Biochemist: The target is a type II toxin-antitoxin system death-on-curing family toxin from Pontimonas sp., possibly just one domain of it: MTRFLDLEDALRQVKYLGFHVRDLGLLQGCLARPETTLFGEEAYSTLSHKAAALLHSVATSHPLIDGNKRTAWALLVTFLAMNDREVITSADEGLEFVLAVATNTLELDEIAQWLSDRLEVSPLH

The starting nanobody, numbered sequentially along its chain, is: QVQLQESGGGLEQAGDSLRLSCAASGLTDFPIISGWFRQAPGKEREFVAYIFANVSSSYYTNSVKGRFTISRDNAKNTVYLQMNSLKPEDTAVYYCARNVLDLSNEVFERYYYWGQGTQVTVSS

Co-folded model of the target and the binder:
Amino acid sequence: MTRFLDLEDALRQVKYLGFHVRDLGLLQGCLARPETTLFGEEAYSTLSHKAAALLHSVATSHPLIDGNKRTAWALLVTFLAMNDREVITSADEGLEFVLAVATNTLELDEIAQWLSDRLEVSPLH
Amino acid sequence: QVQLQESGGGLEQAGDSLRLSCAASGLTDFPIISGWFRQAPGKEREFVAYIFANVSSSYYTNSVKGRFTISRDNAKNTVYLQMNSLKPEDTAVYYCARNVLDLSNEVFERYYYWGQGTQVTVSS
């Protein structure tokens, strides 16, 4: 069963990072996107697709005044950790990826594939 | 860089309680998970409990559920393990660990830090 971030979880992380919400409803919408259903089916059926939807939503819809890319990544990392996974990337590769997501250079399936290729089981388990 | 220091270990009798502390110091970072592991003599290190820094969730290995409680004090940058109803099989060196996201880079690197360990001995 996939575990999802709720608004209170996200607000704690935004506060911890020192950023400020610009649009609370938009943030809530970003957090809800991974759970989207269409005609009774999950729109994002794998953990990687759910993670991709979350990252893309926060990075591109700008729910915060600033720090949307950094927050999108922090929320992604936390979401994956809640589901016993971590994403492994170098600093250069990760930066290039997040910039590509934020500028809509990648399709959602491409975002999910990039994540899927780099997911590992969390070492704390 | 983050440094972890465990404290609170000691010699207890079965049925007693003990509280371990894990104080973190060093550079500011974005903590993901803090946890406790233990290693008994002649055995592999095993997971005990972990707690998320920014999500209201904690997890326990089955043998300690209902007896141990993990908690945190963000103001003191400290994680605790409250160990109640101790058993001789809880005898081990207890290590704290912390998984963090490096805030000095805008995106990227996760690091795992380990403490030096604190001995807990439970006699019959």

Structural biologist: All the structures and binding changes here are computed predictions, not laboratory measurements.

Biochemist: The first trial changes the binder's Tyr59 to Thr and Glu106 to Thr. Tyr59, in CDR2, hydrogen-bonds to the target's Arg3, while Glu106, in CDR3, grazes the target's Arg70 and Leu95. Does the pair leave binding unchanged?

Structural biologist: Yes, essentially unchanged in the prediction, so the starting design remains the incumbent, our best so far. Thr59 loses touch with the target, while Thr106 settles against target Lys69, Arg70 and Leu95, and neighbouring CDR3 contacts shuffle. Losses and gains may cancel.

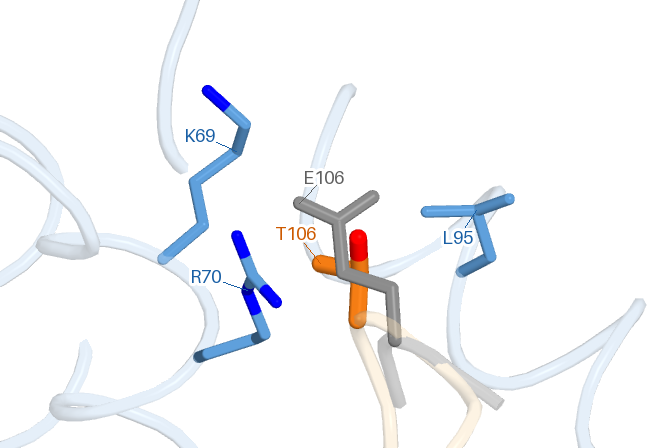
Glu106 to Thr near target Lys69, Arg70 and Leu95, with the old side chain gray, the new one orange and target residues blue. Here and below, any dashes link polar atoms that lie close in one sampled model; some don't hold up in repeat predictions, and the text doesn't count them.

Biochemist: In CDR2, Asn54 touches target Gln13 and makes a backbone hydrogen bond to target Arg12. Would Asn54 to Phe make the binder better?

Structural biologist: Probably, yes, and this becomes the incumbent. Phe54 keeps the backbone bond and lies against target Arg12, Gln13 and Tyr16. A broad ring likely covers this helix face better than a small amide. In CDR3, Val107 also gains contact with target Ala91, and Phe108 with target Val98.

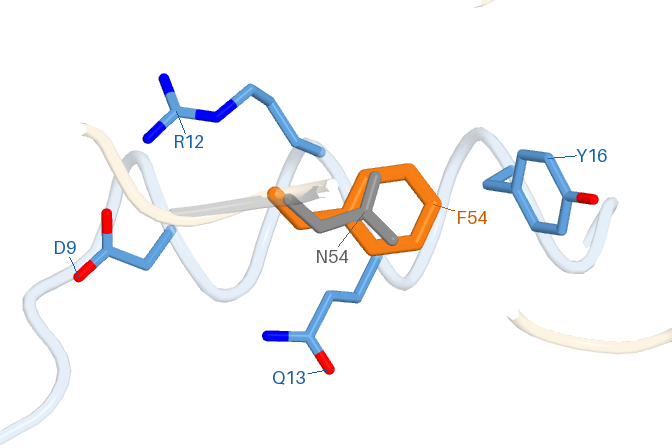
Asn54 to Phe, with target Asp9, Arg12, Gln13 and Tyr16.

Biochemist: Now Tyr50 to Phe, Val55 to Pro and Tyr59 to Asn, all in CDR2. On the target, Tyr50 brushes Asp84 and His125, Val55 rests on Asp9 and Met82, and Tyr59 bonds to Arg3. True or false: these strengthen binding.

Structural biologist: False; predicted binding gets much weaker, and the incumbent stays. Phe50 meets target His125 and Pro55 keeps valine's partners, but Asn59 loses target Arg3, and Phe54 loses its backbone bond to target Arg12. Proline may distort the loop, though I cannot single it out.

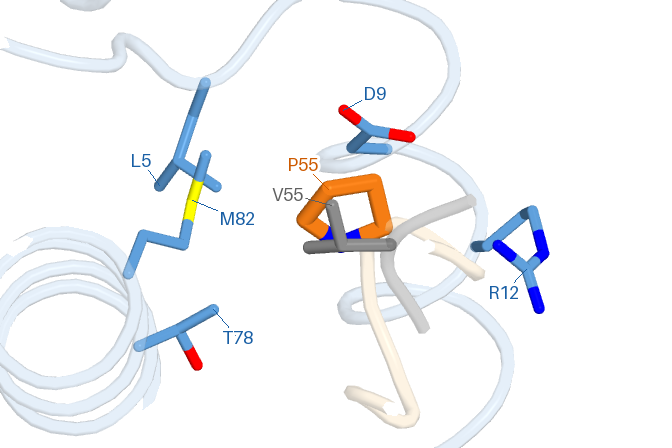
Val55 to Pro, with target Leu5, Asp9, Arg12, Thr78 and Met82.

Biochemist: Binder Phe52 sits on target Ala81 and Met82, and binder Phe108 on target Arg70, Trp73, Leu95 and Val98. What is the expected affinity change for Phe52 to Tyr with Phe108 to Val?

Structural biologist: A decrease, so neither is kept. Tyr52 holds its contacts and adds hydrogen bonds to target Arg3 and the Ala81 backbone. Val108, however, only skims target Trp73, with binder Val107 taking over some of that surface. Losing the large ring plausibly outweighs the new bonds.

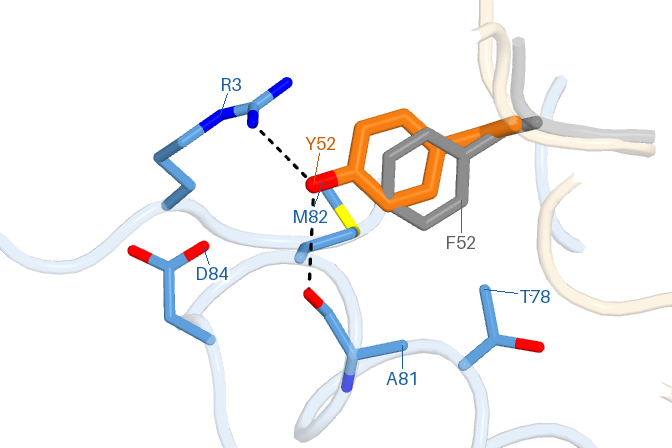
Phe52 to Tyr, with target Arg3, Thr78, Ala81, Met82 and Asp84.

Biochemist: Take Asp29 to Glu, Tyr50 to Glu and Phe108 to Ile. Asp29, in CDR1, grazes target Tyr16, Tyr50 lightly meets target Asp84 and His125, and Phe108 occupies the patch around target Trp73 and Leu95. Is binding unchanged?

Structural biologist: No, predicted binding falls sharply, and the variant is dropped. The complex cannot be placed reliably, so there are no new contacts to read. Removing the ring at 108 or putting an acid near target Asp84 could each hurt.

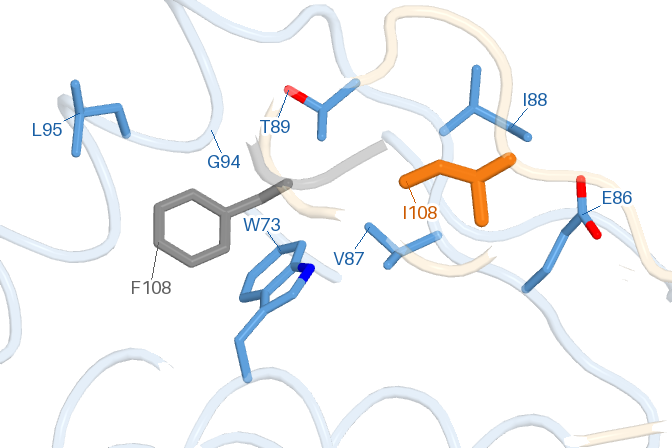
Phe108 to Ile, laid onto the earlier design's pose, with target Trp73, Glu86, Val87, Ile88, Thr89, Gly94 and Leu95.

Biochemist: Next come Ser56 to Asp, Ser57 to Gly and Arg110 to Asn. In CDR2, Ser56 brushes target Asp9 and Arg12, and Ser57 has no lasting contact. Arg110, in CDR3, leans on target Val77 and forms a salt bridge with target Glu86. Would these make the binder better?

Structural biologist: Probably, yes, and all three enter the incumbent. Asp56 makes a backbone hydrogen bond to target Arg3, which Gly57 just reaches. Asn110 only grazes target Val77 and Glu86, so the salt bridge appears dispensable. Glycine may let CDR2 settle differently, but the credit belongs to the set.

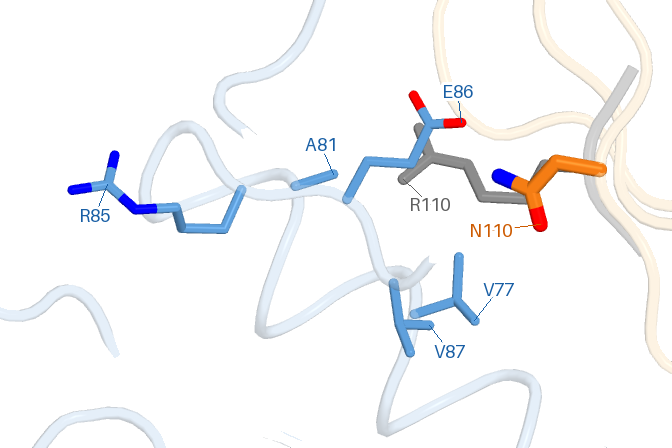
Arg110 to Asn, with target Val77, Ala81, Arg85, Glu86 and Val87.

Biochemist: Binder Asp56 now bonds through its backbone to target Arg3. True or false: returning Asp56 to Ser strengthens binding.

Structural biologist: False; predicted binding is essentially unchanged, and Asp56 stays. Ser56 keeps the backbone bond and adds a side-chain bond to the same arginine. The negative charge seems unnecessary, which points toward Gly57, Asn110 or both for the previous gain.

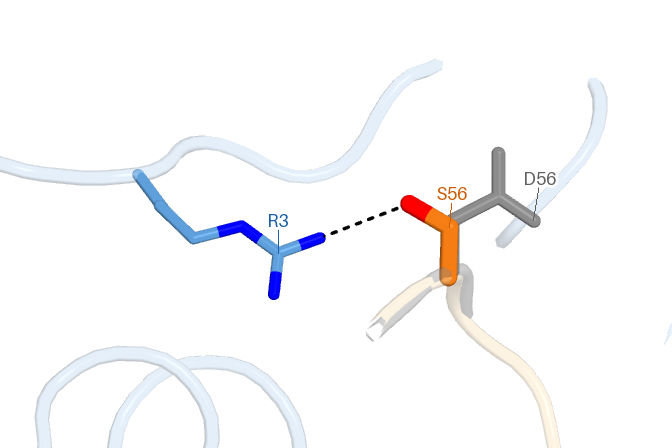
Asp56 to Ser, with target Arg3.

Biochemist: Consider Phe30 to Tyr, Phe108 to Glu and Tyr112 to Phe. Phe30, in CDR1, nestles among target Gln13, Tyr16, Leu17 and Ala74. Phe108 contacts target Arg70, Trp73 and Leu95. Tyr112, in CDR3, hydrogen-bonds to target Glu86 and touches target Pro123 and Leu124. What affinity change is expected?

Structural biologist: A large decrease, with no dependable binding arrangement, so the incumbent stands. Each substitution has a possible cost: a hydroxyl in a snug site at 30, a charge against mostly greasy surface at 108, and a missing hydroxyl at 112.

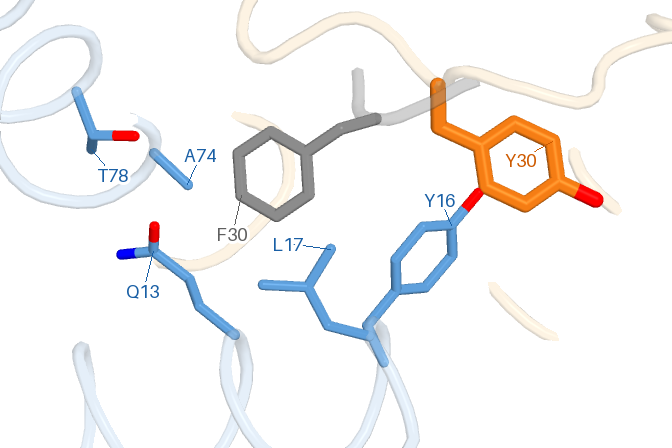
Phe30 to Tyr, laid onto the earlier design's pose, with target Gln13, Tyr16, Leu17, Ala74 and Thr78.

Biochemist: Binder Val55 contacts target Asp9, Thr78 and Met82, while Glu109, in CDR3, skims target Thr89 and Ala91. Does Val55 to Ile with Glu109 to Asp leave binding unchanged?

Structural biologist: No, modelled binding goes down, and both are discarded. Ile55 has the same partners as valine, and Asp109 lightly touches target Thr89, Ser90 and Ala91. The contacts do not explain the loss.

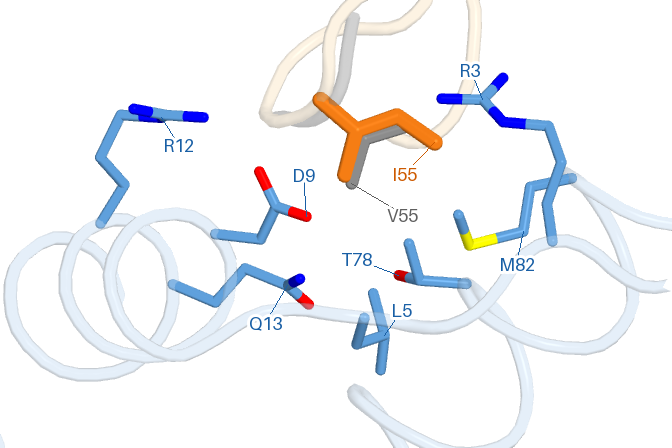
Val55 to Ile, with target Arg3, Leu5, Asp9, Arg12, Gln13, Thr78 and Met82.

Biochemist: Now Ile32 to Met, Val55 to Arg and Leu103 to Glu. Ile32, in CDR1, rests on target Val77, Val55 on target Asp9, Thr78 and Met82, and Leu103, in CDR3, on target Arg70. Would these improve the binder?

Structural biologist: Probably not; it looks far worse, with no trustworthy placement, and we keep the incumbent. Arg55 and Glu103 might seem to complement target Asp9 and Arg70, but burying charges costs them their water, and arginine may not fit. Met32 could also contribute.

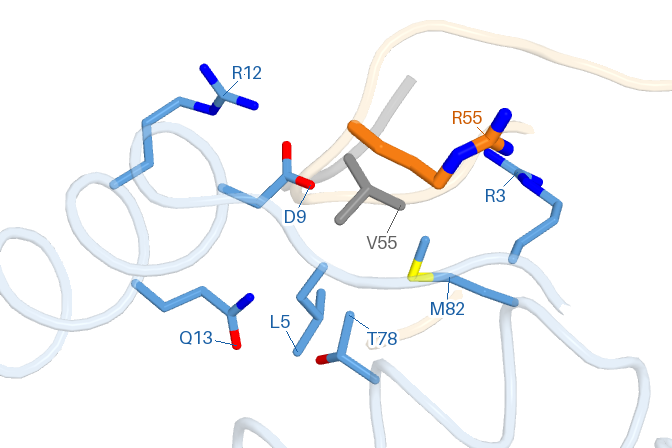
Val55 to Arg, laid onto the earlier design's pose, with target Arg3, Leu5, Asp9, Arg12, Gln13, Thr78 and Met82.

Biochemist: Binder Phe108 still lies against target Arg70, Trp73 and Leu95. True or false: Phe108 to Leu, on its own, strengthens binding.

Structural biologist: False; predicted binding gets much weaker, the complex has no convincing arrangement, and Phe108 stays. This isolates the position, and hydrophobicity alone appears insufficient. A flat aromatic ring probably suits the target's tryptophan and arginine, consistent with the losses in variants carrying Val, Ile or Glu here.

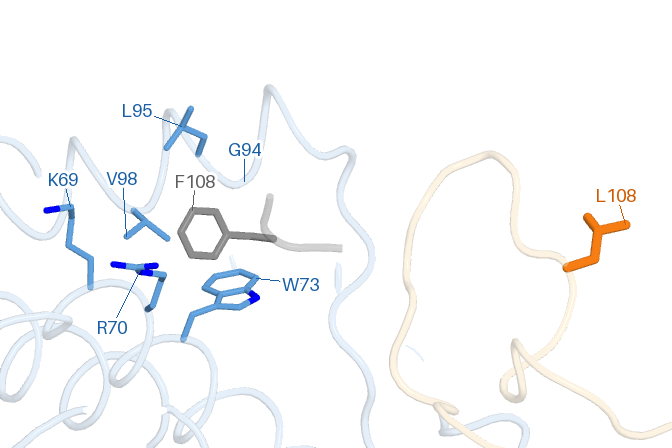
Phe108 to Leu, laid onto the earlier design's pose, with target Lys69, Arg70, Trp73, Gly94, Leu95 and Val98.

Biochemist: Binder Phe54 covers target Arg12, Gln13 and Tyr16, and binder Asp56 has its backbone bond to target Arg3. What is the expected affinity change for Phe54 to Asn with Asp56 to Ser?

Structural biologist: A decrease, so the incumbent holds. Both positions keep their backbone hydrogen bonds, but Asn54 otherwise rests only on target Gln13. Since Ser56 alone makes little difference, the missing ring is the likely cause.

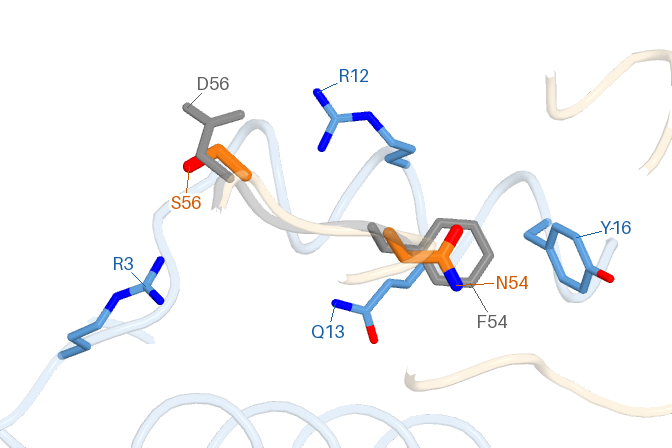
Phe54 to Asn and Asp56 to Ser, with target Arg3, Arg12, Gln13 and Tyr16.

Biochemist: In CDR2, Tyr50 now leans on target His125, and Ala53 has no persistent target contact. Does Tyr50 to His with Ala53 to Trp leave binding unchanged?

Structural biologist: No, predicted binding goes up, giving a new incumbent. His50 contacts target Leu124 and His125 and hydrogen-bonds to the Leu124 backbone, while the binder's framework Phe47 also reaches His125. The smaller ring may accommodate the target's tail better. Trp53 makes no steady contact, but could help by shaping the loop.

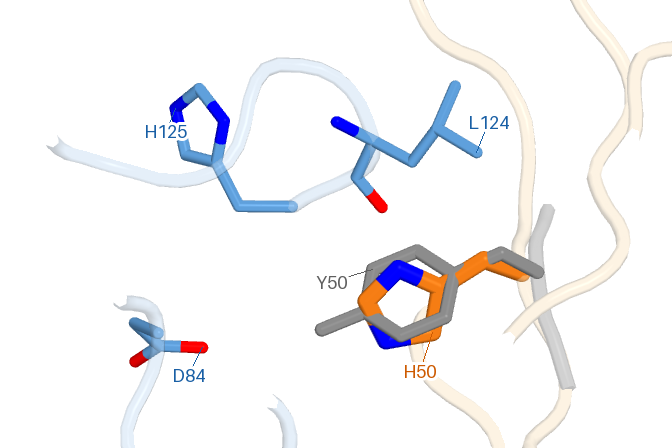
Tyr50 to His, with target Asp84, Leu124 and His125.

Biochemist: Binder Glu109 now rests against target Ser90. Would Glu109 to Tyr make the binder better?

Structural biologist: Probably not; it looks unchanged, and Glu109 remains. Tyr109 touches target Ser90 and Ala91, but this is likely an edge position where extra coverage buys little.

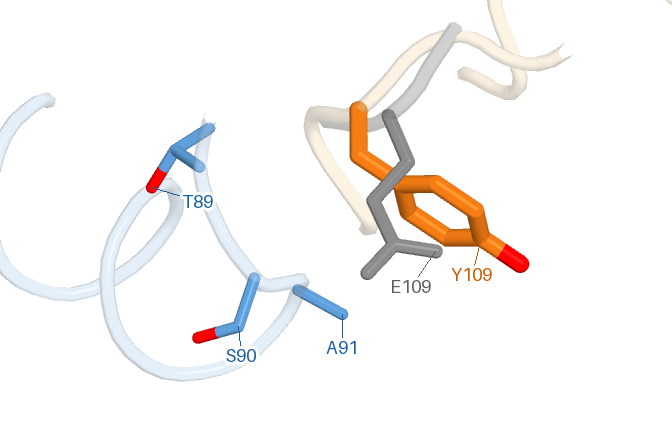
Glu109 to Tyr, with target Thr89, Ser90 and Ala91.

Biochemist: Take His50 to Tyr, with Asn99 to Arg and Asn105 to Glu in CDR3. His50 holds target Leu124 and His125, Asn99 brushes target Glu86 and Leu124, and Asn105 has no regular partner. True or false: these strengthen binding.

Structural biologist: False; computed binding is about the same, so the incumbent stays. Tyr50 touches target Leu124 without the hydrogen bond, Arg99 meets target Glu86, and Glu105 stays free. Binder Asn110 gains a bond to the target's Val87 backbone, and binder Val55 contacts target Thr78. Either these gains compensate, or His50 matters less than its contacts suggest.

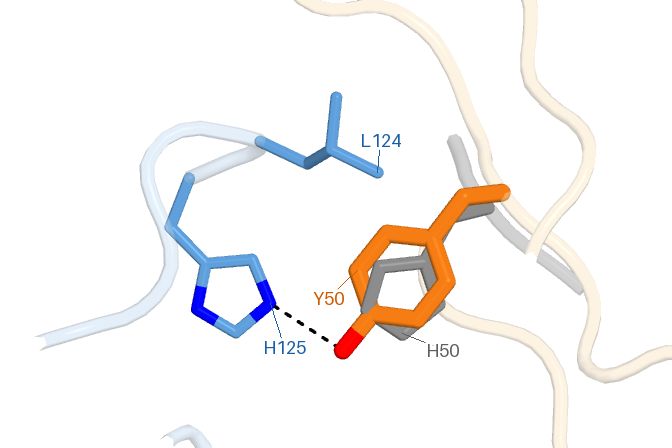
His50 to Tyr, with target Leu124 and His125.

Biochemist: Which design is best overall?

Structural biologist: The one carrying Tyr50 to His, Ala53 to Trp, Asn54 to Phe, Ser56 to Asp, Ser57 to Gly and Arg110 to Asn. It is predicted to bind far better than the start, with a confidently modelled interface: QVQLQESGGGLEQAGDSLRLSCAASGLTDFPIISGWFRQAPGKEREFVAHIFWFVDGSYYTNSVKGRFTISRDNAKNTVYLQMNSLKPEDTAVYYCARNVLDLSNEVFENYYYWGQGTQVTVSS

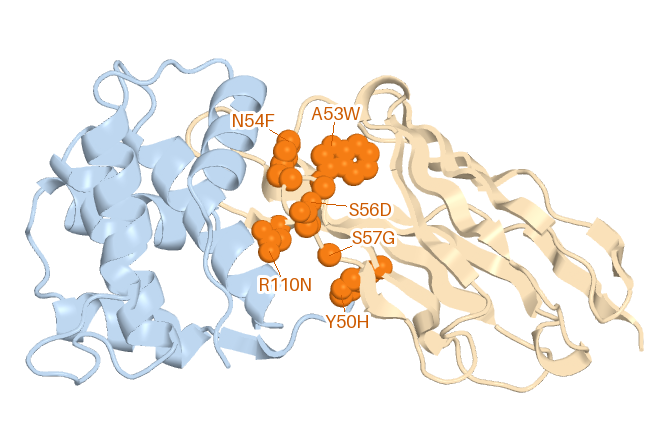
The whole final complex, with the target pale blue, the binder pale orange and side chains that differ from the start as orange spheres.

Biochemist: So what does this target want from a binder?

Structural biologist: The predictions most clearly favor aromatic rings at two binder positions: Phe54 across target Arg12, Gln13 and Tyr16, and Phe108 against target Arg70, Trp73, Leu95 and Val98. Around them, the binder's nonpolar Phe30, Ile32, Phe52, Val55, Leu101 and Leu103 cover the target's helices, while Tyr112 bonds to target Glu86 and His50 meets the target's tail. None of those is tested alone. Binder position 56 accepts Asp or Ser, probably because its backbone makes the bond, position 109 accepts Glu or Tyr, and the salt bridge from 110 seems optional.

The predictions argue against giving up either key ring, even for leucine at 108. More tentatively, since the evidence comes from combined substitutions, they favor leaving Val55 alone and keeping new charges out of the nonpolar contacts.